# Design review: a minibinder against the ribosomal silencing factor RsfS

## The starting design

The target was the ribosomal silencing factor RsfS from Actinomycetota, and the starting design was a helical minibinder of 86 residues.

Target sequence: MRPAPEPVSGAEGAGGLAERIAAIASDRKAEDIRVLEVGDLVGYTDQFVICTGNTERHTKAIHDAIYRELKDEGLMPRRVEGDREARWILMDYLECVIHIFTPEARGYYRLEQLWGEAPARAVD

Starting binder sequence: GLKKFAKKIAKKLEKKPLKDQVIFLIVYGILSDEEEFEEVLEETSKEVLESVVEEAEKLEKMGPKEMAKKAKKVAKKVIKKIEKKQ

Computed backbone of the complex, before any changes:
Amino acid sequence: MRPAPEPVSGAEGAGGLAERIAAIASDRKAEDIRVLEVGDLVGYTDQFVICTGNTERHTKAIHDAIYRELKDEGLMPRRVEGDREARWILMDYLECVIHIFTPEARGYYRLEQLWGEAPARAVD
Amino acid sequence: GLKKFAKKIAKKLEKKPLKDQVIFLIVYGILSDEEEFEEVLEETSKEVLESVVEEAEKLEKMGPKEMAKKAKKVAKKVIKKIEKKQ
């Protein structure tokens, strides 16, 4: 049914918190989950997690799951934007920034293509 | 330092389509401090900066509002600097 999640480690930099977030998003049926390693390119954060919810209600549900589960682990976002309209929700956890899009917004903004030189991986 | 880093970012961006440059800069703006963001925009063409303002105005109404407001504010500031030098 569910593979065991990889251990989360903030000390490793790559994949720790982002993998945890991607797993939460996957459990909530987020689509096209990508993790981009942006730290060397921009210097202010290590990773983006980009995913799609089918509707505004779905993007909000993905946001709520991430927010609640990370809060239970003692992590609060520095900021959340766009959660009211829920077409593009941004959750800034400092070392990792999450972008949750509806399909139309995902296709319009195409964030993963903007950092095409960054190492990227799909998450199932 | 900061100026050299800003030139590196701007040089990579100028090879991309205009829309991609604009969206990158708007996202970069919320994730960097204002001084860093301004330095990058100063290495960016006026045409791109004007497009940042236009897209930010659309985004301000429909999405991450504070990200859009910051991008618009700083882009307008840099545009004014360019116009004073002309």

All structures and changes in binding described here were computed, and none was measured at the bench.

The binder's helix 2 ran through the middle of the site. Its I23, F24, V27, Y28 and L31 covered a largely hydrophobic target surface that included V42, F48, W88, Y109, L114 and W115, while its K19 hydrogen-bonded to the backbone of target Y108. From helix 1, F5 met target V42 and K12 met target E117. On the other flank, E55 and L59 of helix 4 reached target Y108, Y109 and W88, and the following loop and the start of helix 5 lay against target E81 and W88.

Each design was made from the incumbent, the best design up to that point, and compared with it.

## Around the target's Y108 and Y109

Design 1 combined F5I in helix 1 with M62E in helix 4 and was predicted to be beneficial. M62 had only grazed target E85 and R87, whereas the glutamate formed a salt bridge with R87. At position 5, isoleucine gave up the phenylalanine's contact with target V42. The new charge pair was the likelier source of the gain, although neither substitution was tested alone. Both were carried forward.

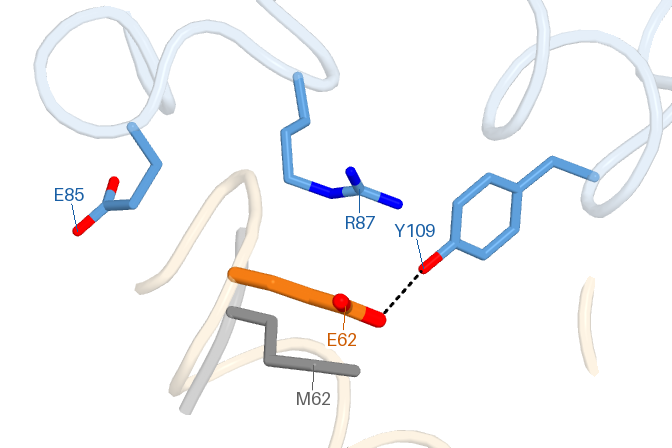
M62E beside target E85, R87 and Y109, with the old side chain in gray, the new one in orange and target residues in blue. These views use one predicted model apiece and draw its polar contacts as dashes; the description keeps to bonds found in a majority of the models.

Design 2 paired E55D and K61L, both in helix 4, and the predicted effect was deleterious. E55 had rested against target Y108 and hydrogen-bonded to it, but aspartate, one methylene shorter, made no lasting contact. Position 61 only brushed target E85 as either residue. Lost reach at 55 was a plausible but unisolated cause, and the incumbent stayed.

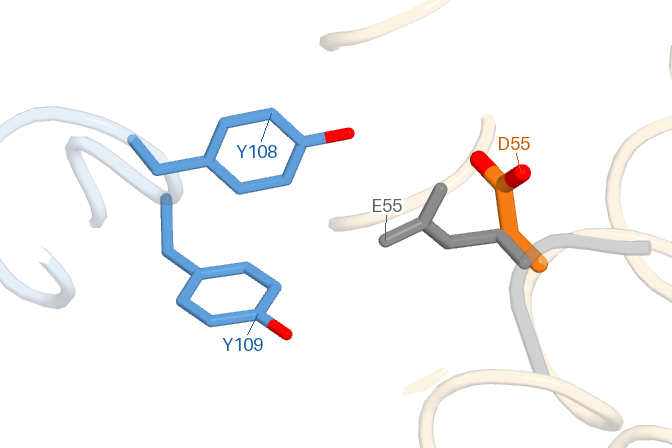
E55D with target Y108 and Y109.

K19R, in helix 2, made up design 3 and was predicted to be deleterious. Arginine preserved the hydrogen bond to the backbone of target Y108 but lost the lysine's packing against that residue. This suggested that the position needed a close fit as well as a hydrogen-bond donor. Lysine was retained.

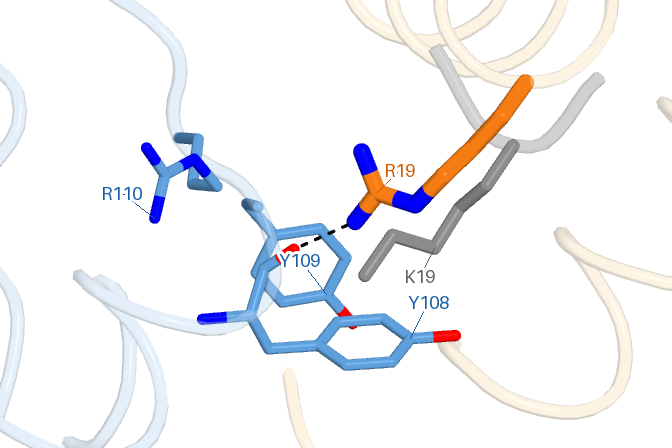
K19R with target Y108, Y109 and R110.

Design 4 introduced I23S one turn further along helix 2, with a strongly deleterious predicted effect. Isoleucine had nestled against target Y109 and L114, which the small, polar serine scarcely reached. Binder K19 also lost its hydrogen bond to target Y108. New contacts from binder V27 and M67 evidently did not make up for the vacated hydrophobic space, and the design was dropped.

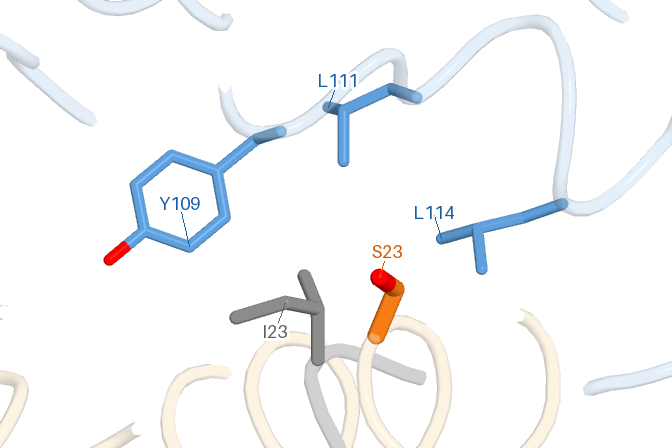
I23S with target Y109, L111 and L114.

## Helix 1 and the surface around the target's L114

In design 5, K12F in helix 1 and K16M in the following loop were together predicted to be beneficial. Position 12 traded a salt bridge with target E117 for aromatic packing along E117, A118 and P119. Methionine settled onto target L114, which K16 had hardly touched in the incumbent. Binder I9, V27 and Y28 also gained contacts with target L41, L111 and W115, respectively. Broader nonpolar coverage seemed to outweigh the lost charge pair, though the credit could not be divided. This became the incumbent.

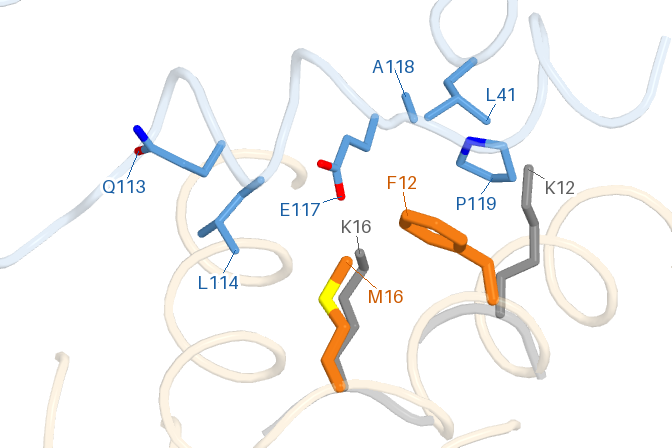
K12F and K16M with target L41, Q113, L114, E117, A118 and P119.

Design 6 carried I23E in helix 2 and E62K in helix 4, a combination predicted to be strongly deleterious. E23 formed a salt bridge with target R110 but abandoned the packing against Y109 and L114. K62 made a backbone hydrogen bond with target R87, while bringing a positive side chain near that arginine. Given the serine result, losing I23 could have been enough to explain the decline. Neither substitution was kept.

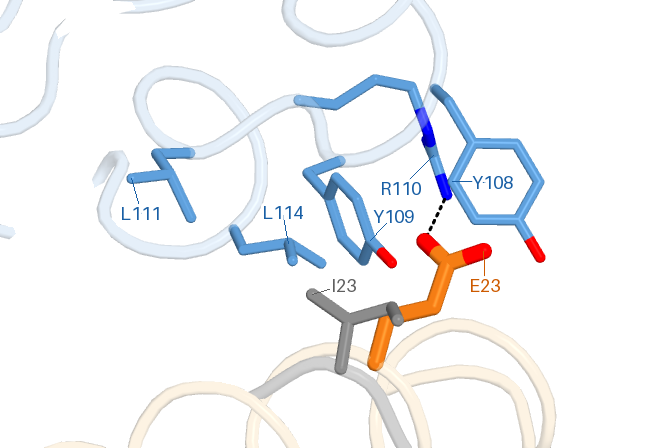
I23E with target Y108, Y109, R110, L111 and L114.

Design 7 reversed a charge in helix 1 with K8E and was predicted to be neutral. Lysine and glutamate alike only skimmed target V123, near the end of the chain, so there was little to gain or lose. The incumbent stood.

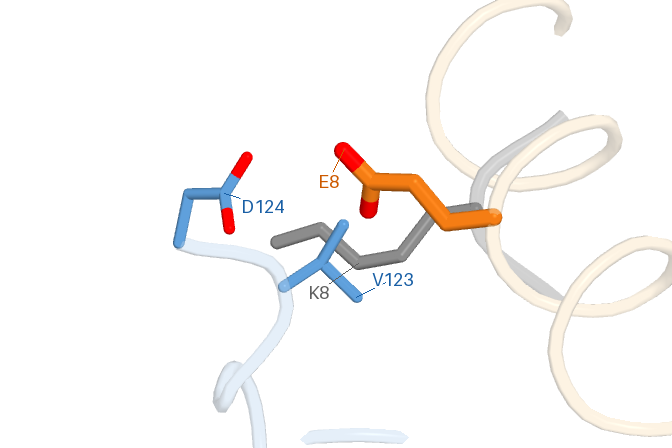
K8E with target V123 and D124.

K8S, in design 8, likewise came out neutral in the prediction and was not adopted. Serine lost even the faint contact with target V123. With positive, negative and small polar residues faring alike, position 8 appeared to lie outside the working interface.

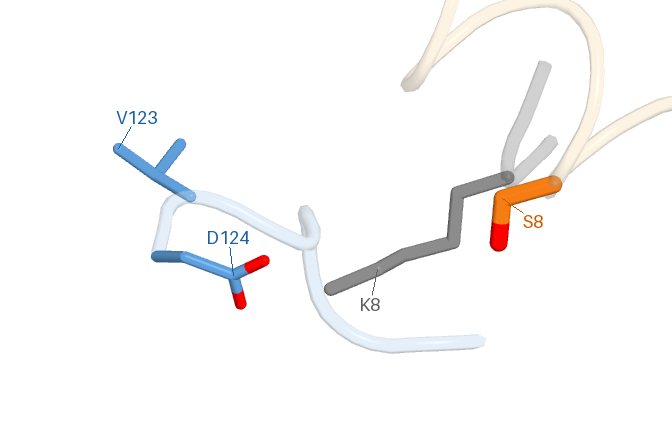
K8S with target V123 and D124.

Design 9 joined I9A in helix 1 to F24N in helix 2, and the prediction was strongly deleterious. Alanine nearly lost the contact that I9 had made with target L41. Asparagine still lay against target L114 and W115, and even hydrogen-bonded to W115, but offered far less nonpolar surface than phenylalanine. The binder moved on the target, and its V27 came away from target F48 and W115. Either loss of bulk could have unseated it, and both were discarded.

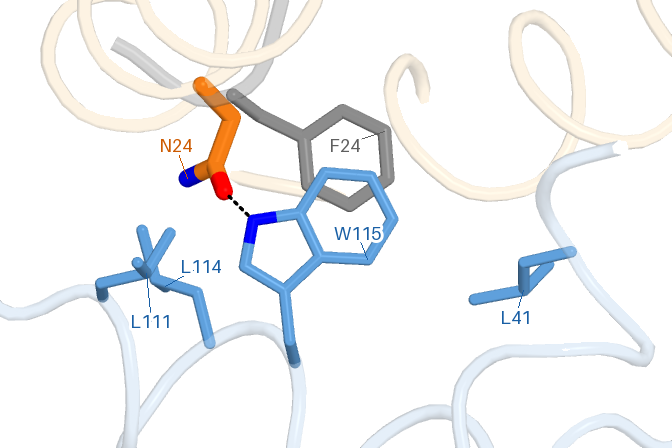
F24N with target L41, L111, L114 and W115.

## The loops flanking the central helix

For design 10, L31P in the loop after helix 2 and E55A in helix 4 were predicted to be strongly deleterious. L31 had contacted target V42, T45, F48 and W115. In a displaced binding mode, proline instead met target Y44, L90 and V97 and made a backbone hydrogen bond with R79. Alanine removed the hydrogen bond from position 55 to target Y108, and binder K19 lost its hold there too. Proline's restricted backbone may have distorted the end of the helix, but its effect was not separated from alanine's. The incumbent remained.

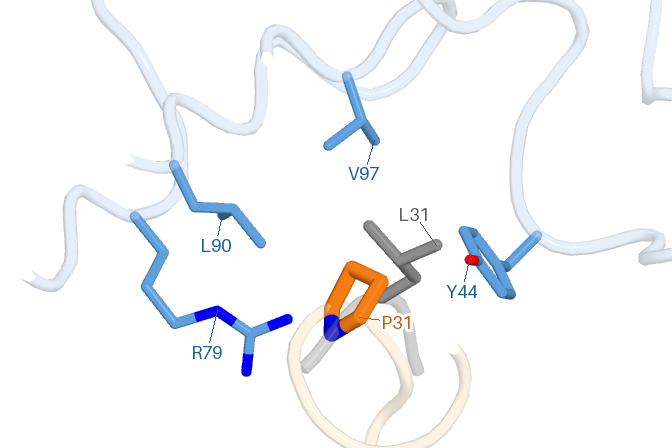
L31P with target Y44, R79, L90 and V97, the old binder superimposed on the new pose.

Design 11, with F12W in helix 1 and Y28V in helix 2, was predicted to be neutral. Tryptophan covered the same target residues as phenylalanine, E117, A118 and P119. Valine kept the tyrosine's contact with target W115 but no longer reached V42. Both positions seemed to tolerate a change of size, unless opposing effects had canceled. The pair was not carried forward.

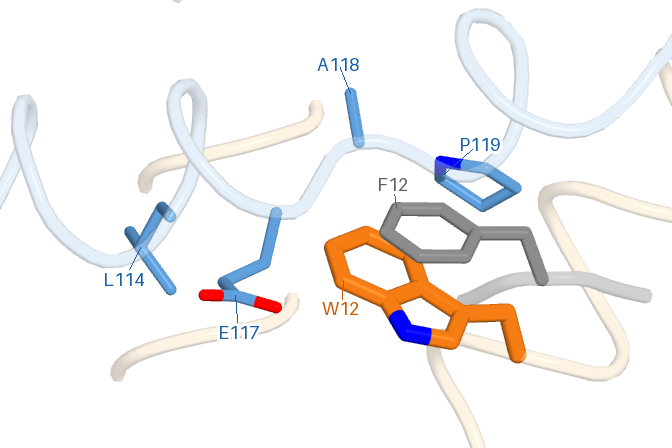
F12W with target L114, E117, A118 and P119.

Design 12 placed P64L in the loop between helices 4 and 5, and was predicted to be beneficial. Leucine touched the same target strand residues as proline, E81, W88 and L90, so the local contacts alone did not explain the gain. A longer hydrophobic side chain may have filled the space better, or a freer backbone may have helped the loop settle. Elsewhere, binder E62 regained its salt bridge with target R87, F24 reached target L41, and L31 made a backbone hydrogen bond with target Y44. Binder E55 lost its hydrogen bond to target Y108, which was apparently dispensable here. This design became the incumbent.

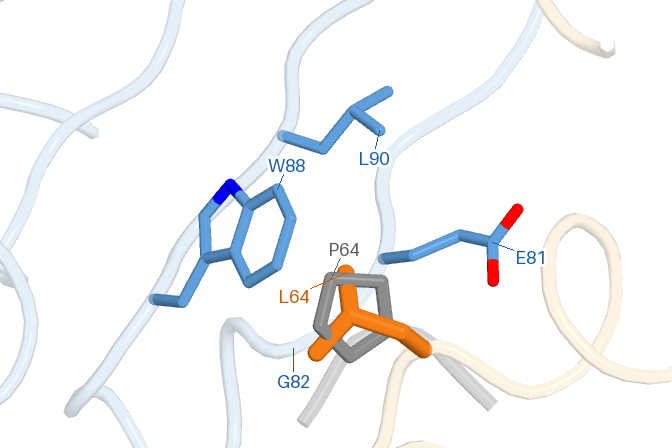
P64L with target E81, G82, W88 and L90.

L64M followed in design 13, with a neutral predicted effect. Methionine lay against target E81, W88 and L90 just as leucine had, consistent with a site that accepted either sizeable, flexible hydrophobic residue. Leucine stayed.

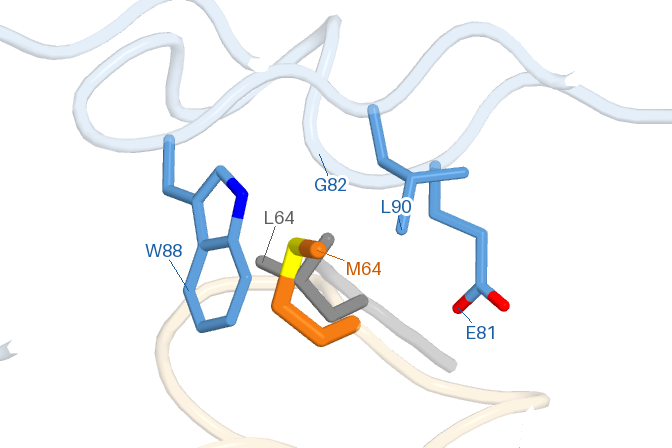
L64M with target E81, G82, W88 and L90.

## Helix 2 and the target's strands

Design 14 made two substitutions in helix 2, F24I and V27I, which were predicted to be strongly deleterious. Position 24 kept target L114 and W115 but lost L41, while position 27 kept target W88 and L111 but lost F48 and W115. Binder Y28 and L31 also parted from W115. Since both new residues were hydrophobic, the problem was probably shape, with a ring removed at one position and bulk added at the other. The design was set aside.

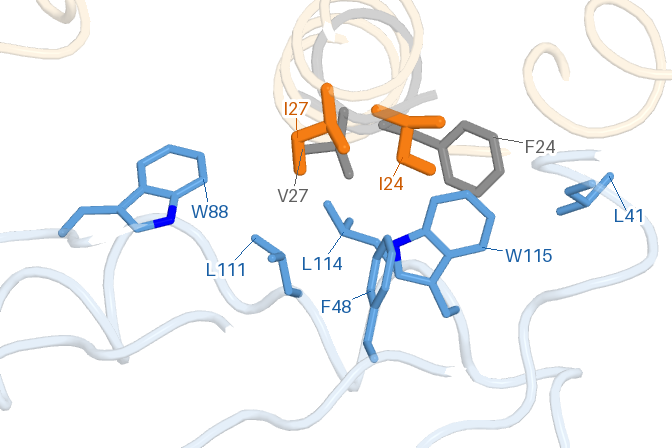
F24I and V27I with target L41, F48, W88, L111, L114 and W115.

Design 15 combined I23L in helix 2 with G63H in the loop after helix 4, and its predicted effect was strongly deleterious. Leucine retained target Y109 but not L114. Histidine leaned on target R87, and the glycine's main-chain hydrogen bond with target G82 disappeared. The binder shifted, pulling its K19 off target Y108. Altered branching at 23 or a side chain crowding the loop at 63 could each have been responsible, and neither was kept.

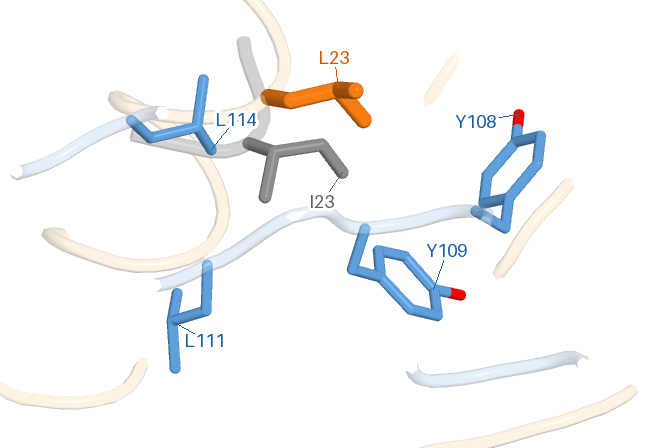
I23L with target Y108, Y109, L111 and L114.

The prediction for design 16, L59F in helix 4 with K65A in helix 5, was deleterious. Phenylalanine met target W88 and Y109 as leucine had, and alanine preserved the backbone hydrogen bond with target E81. The contacts offered no clear explanation, though the rigid ring may have fitted less well between the two aromatic residues. The incumbent was unchanged.

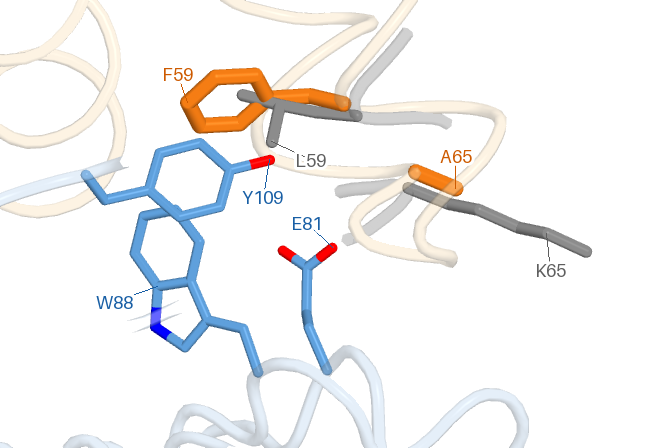
L59F and K65A with target E81, W88 and Y109.

Design 17 tested L31D alone, just beyond helix 2, and was predicted to be neutral. Leucine's packing against target F48 and W115 and its backbone hydrogen bond with Y44 were lost. Aspartate instead hydrogen-bonded to target T45 and formed a salt bridge with R78, at the price of sitting near D92. Polar contacts apparently compensated for nonpolar ones, so missing leucine was unlikely to be the whole explanation for design 10. L31 was retained.

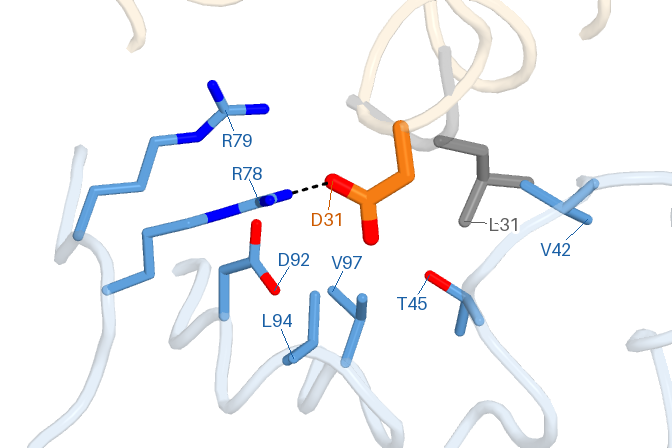
L31D with target V42, T45, R78, R79, D92, L94 and V97.

E66H, near the start of helix 5, gave design 18 a neutral prediction. Histidine kept the backbone hydrogen bond with target E81, while the side chain left E81 to lie against and hydrogen-bond with target R79. The exchange brought no evident advantage and was not adopted.

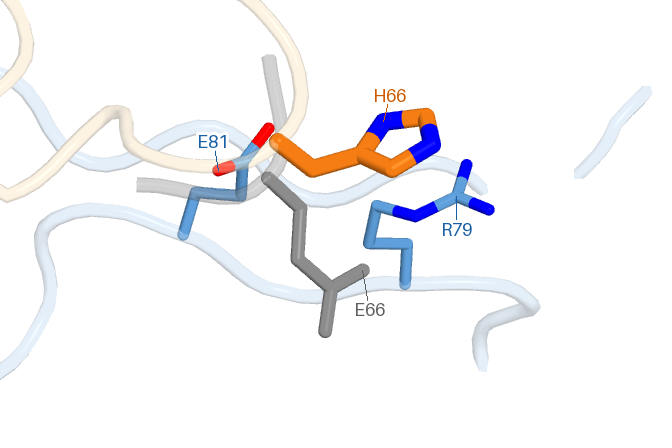
E66H with target R79 and E81.

Design 19 paired V27I with I30N in helix 2 and was predicted to be deleterious. This time I27 kept the valine's contacts with target F48, W88, L111 and W115. Asparagine exchanged packing against target L90 for a hydrogen bond with R79, and binder L31 lost its contacts with target Y44 and W115. Crowding at 27 or reduced nonpolar cover at 30 might have been the cause, and the incumbent held.

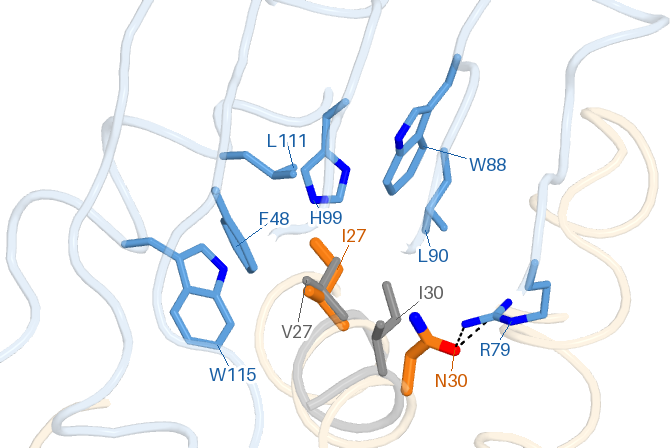
V27I and I30N with target F48, R79, W88, L90, H99, L111 and W115.

## What the target wanted from a binder

The best design overall was design 12, carrying F5I, K12F, K16M, M62E and P64L. Its predicted binding was far better than that of the start, and its interface was modelled with confidence.

Final binder sequence: GLKKIAKKIAKFLEKMPLKDQVIFLIVYGILSDEEEFEEVLEETSKEVLESVVEEAEKLEKEGLKEMAKKAKKVAKKVIKKIEKKQ

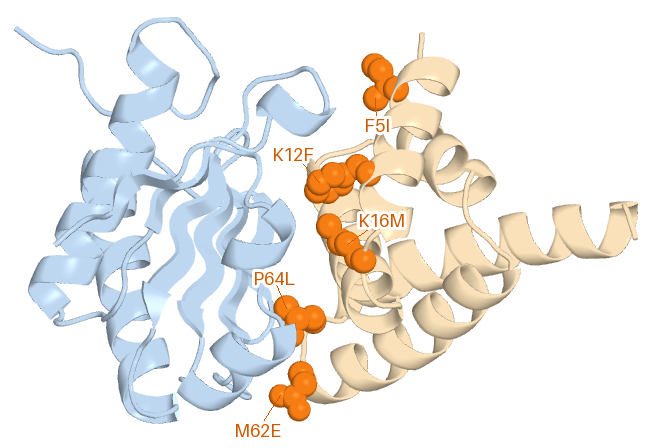
The final complex, with the target in pale blue, the binder in pale orange and side chains that differ from the start as orange spheres.

The predictions favored a closely fitted hydrophobic face on helix 2: binder I23 against target Y109 and L114, F24 against target L41, L114 and W115, and the compact V27 among target F48, W88, L111 and W115. Every design that altered these positions fared worse, even with hydrophobic replacements, although only I23S was tested alone. Lysine was preferred to arginine at binder position 19, beside target Y108.

Around that core, the predictions favored an aromatic residue at 12 together with methionine at 16, covering target L114 and E117 to P119. On the opposite flank they favored leucine or methionine at 64, over target W88 and L90, and probably glutamate at 62, facing target R87. Paired substitutions gave weaker support for keeping binder I9, I30, L59 and G63, the last with its main-chain bond to target G82. Binder positions 8, 31 and 66 accepted the charged or polar residues tried.

The predictions argued against shrinking or reshaping the core side chains, and possibly against proline just after helix 2. Above all, they disfavored giving up central nonpolar packing for a hydrogen bond or salt bridge, a trade that broke even at the rim, at position 31, but accompanied large predicted losses at positions 23 and 24.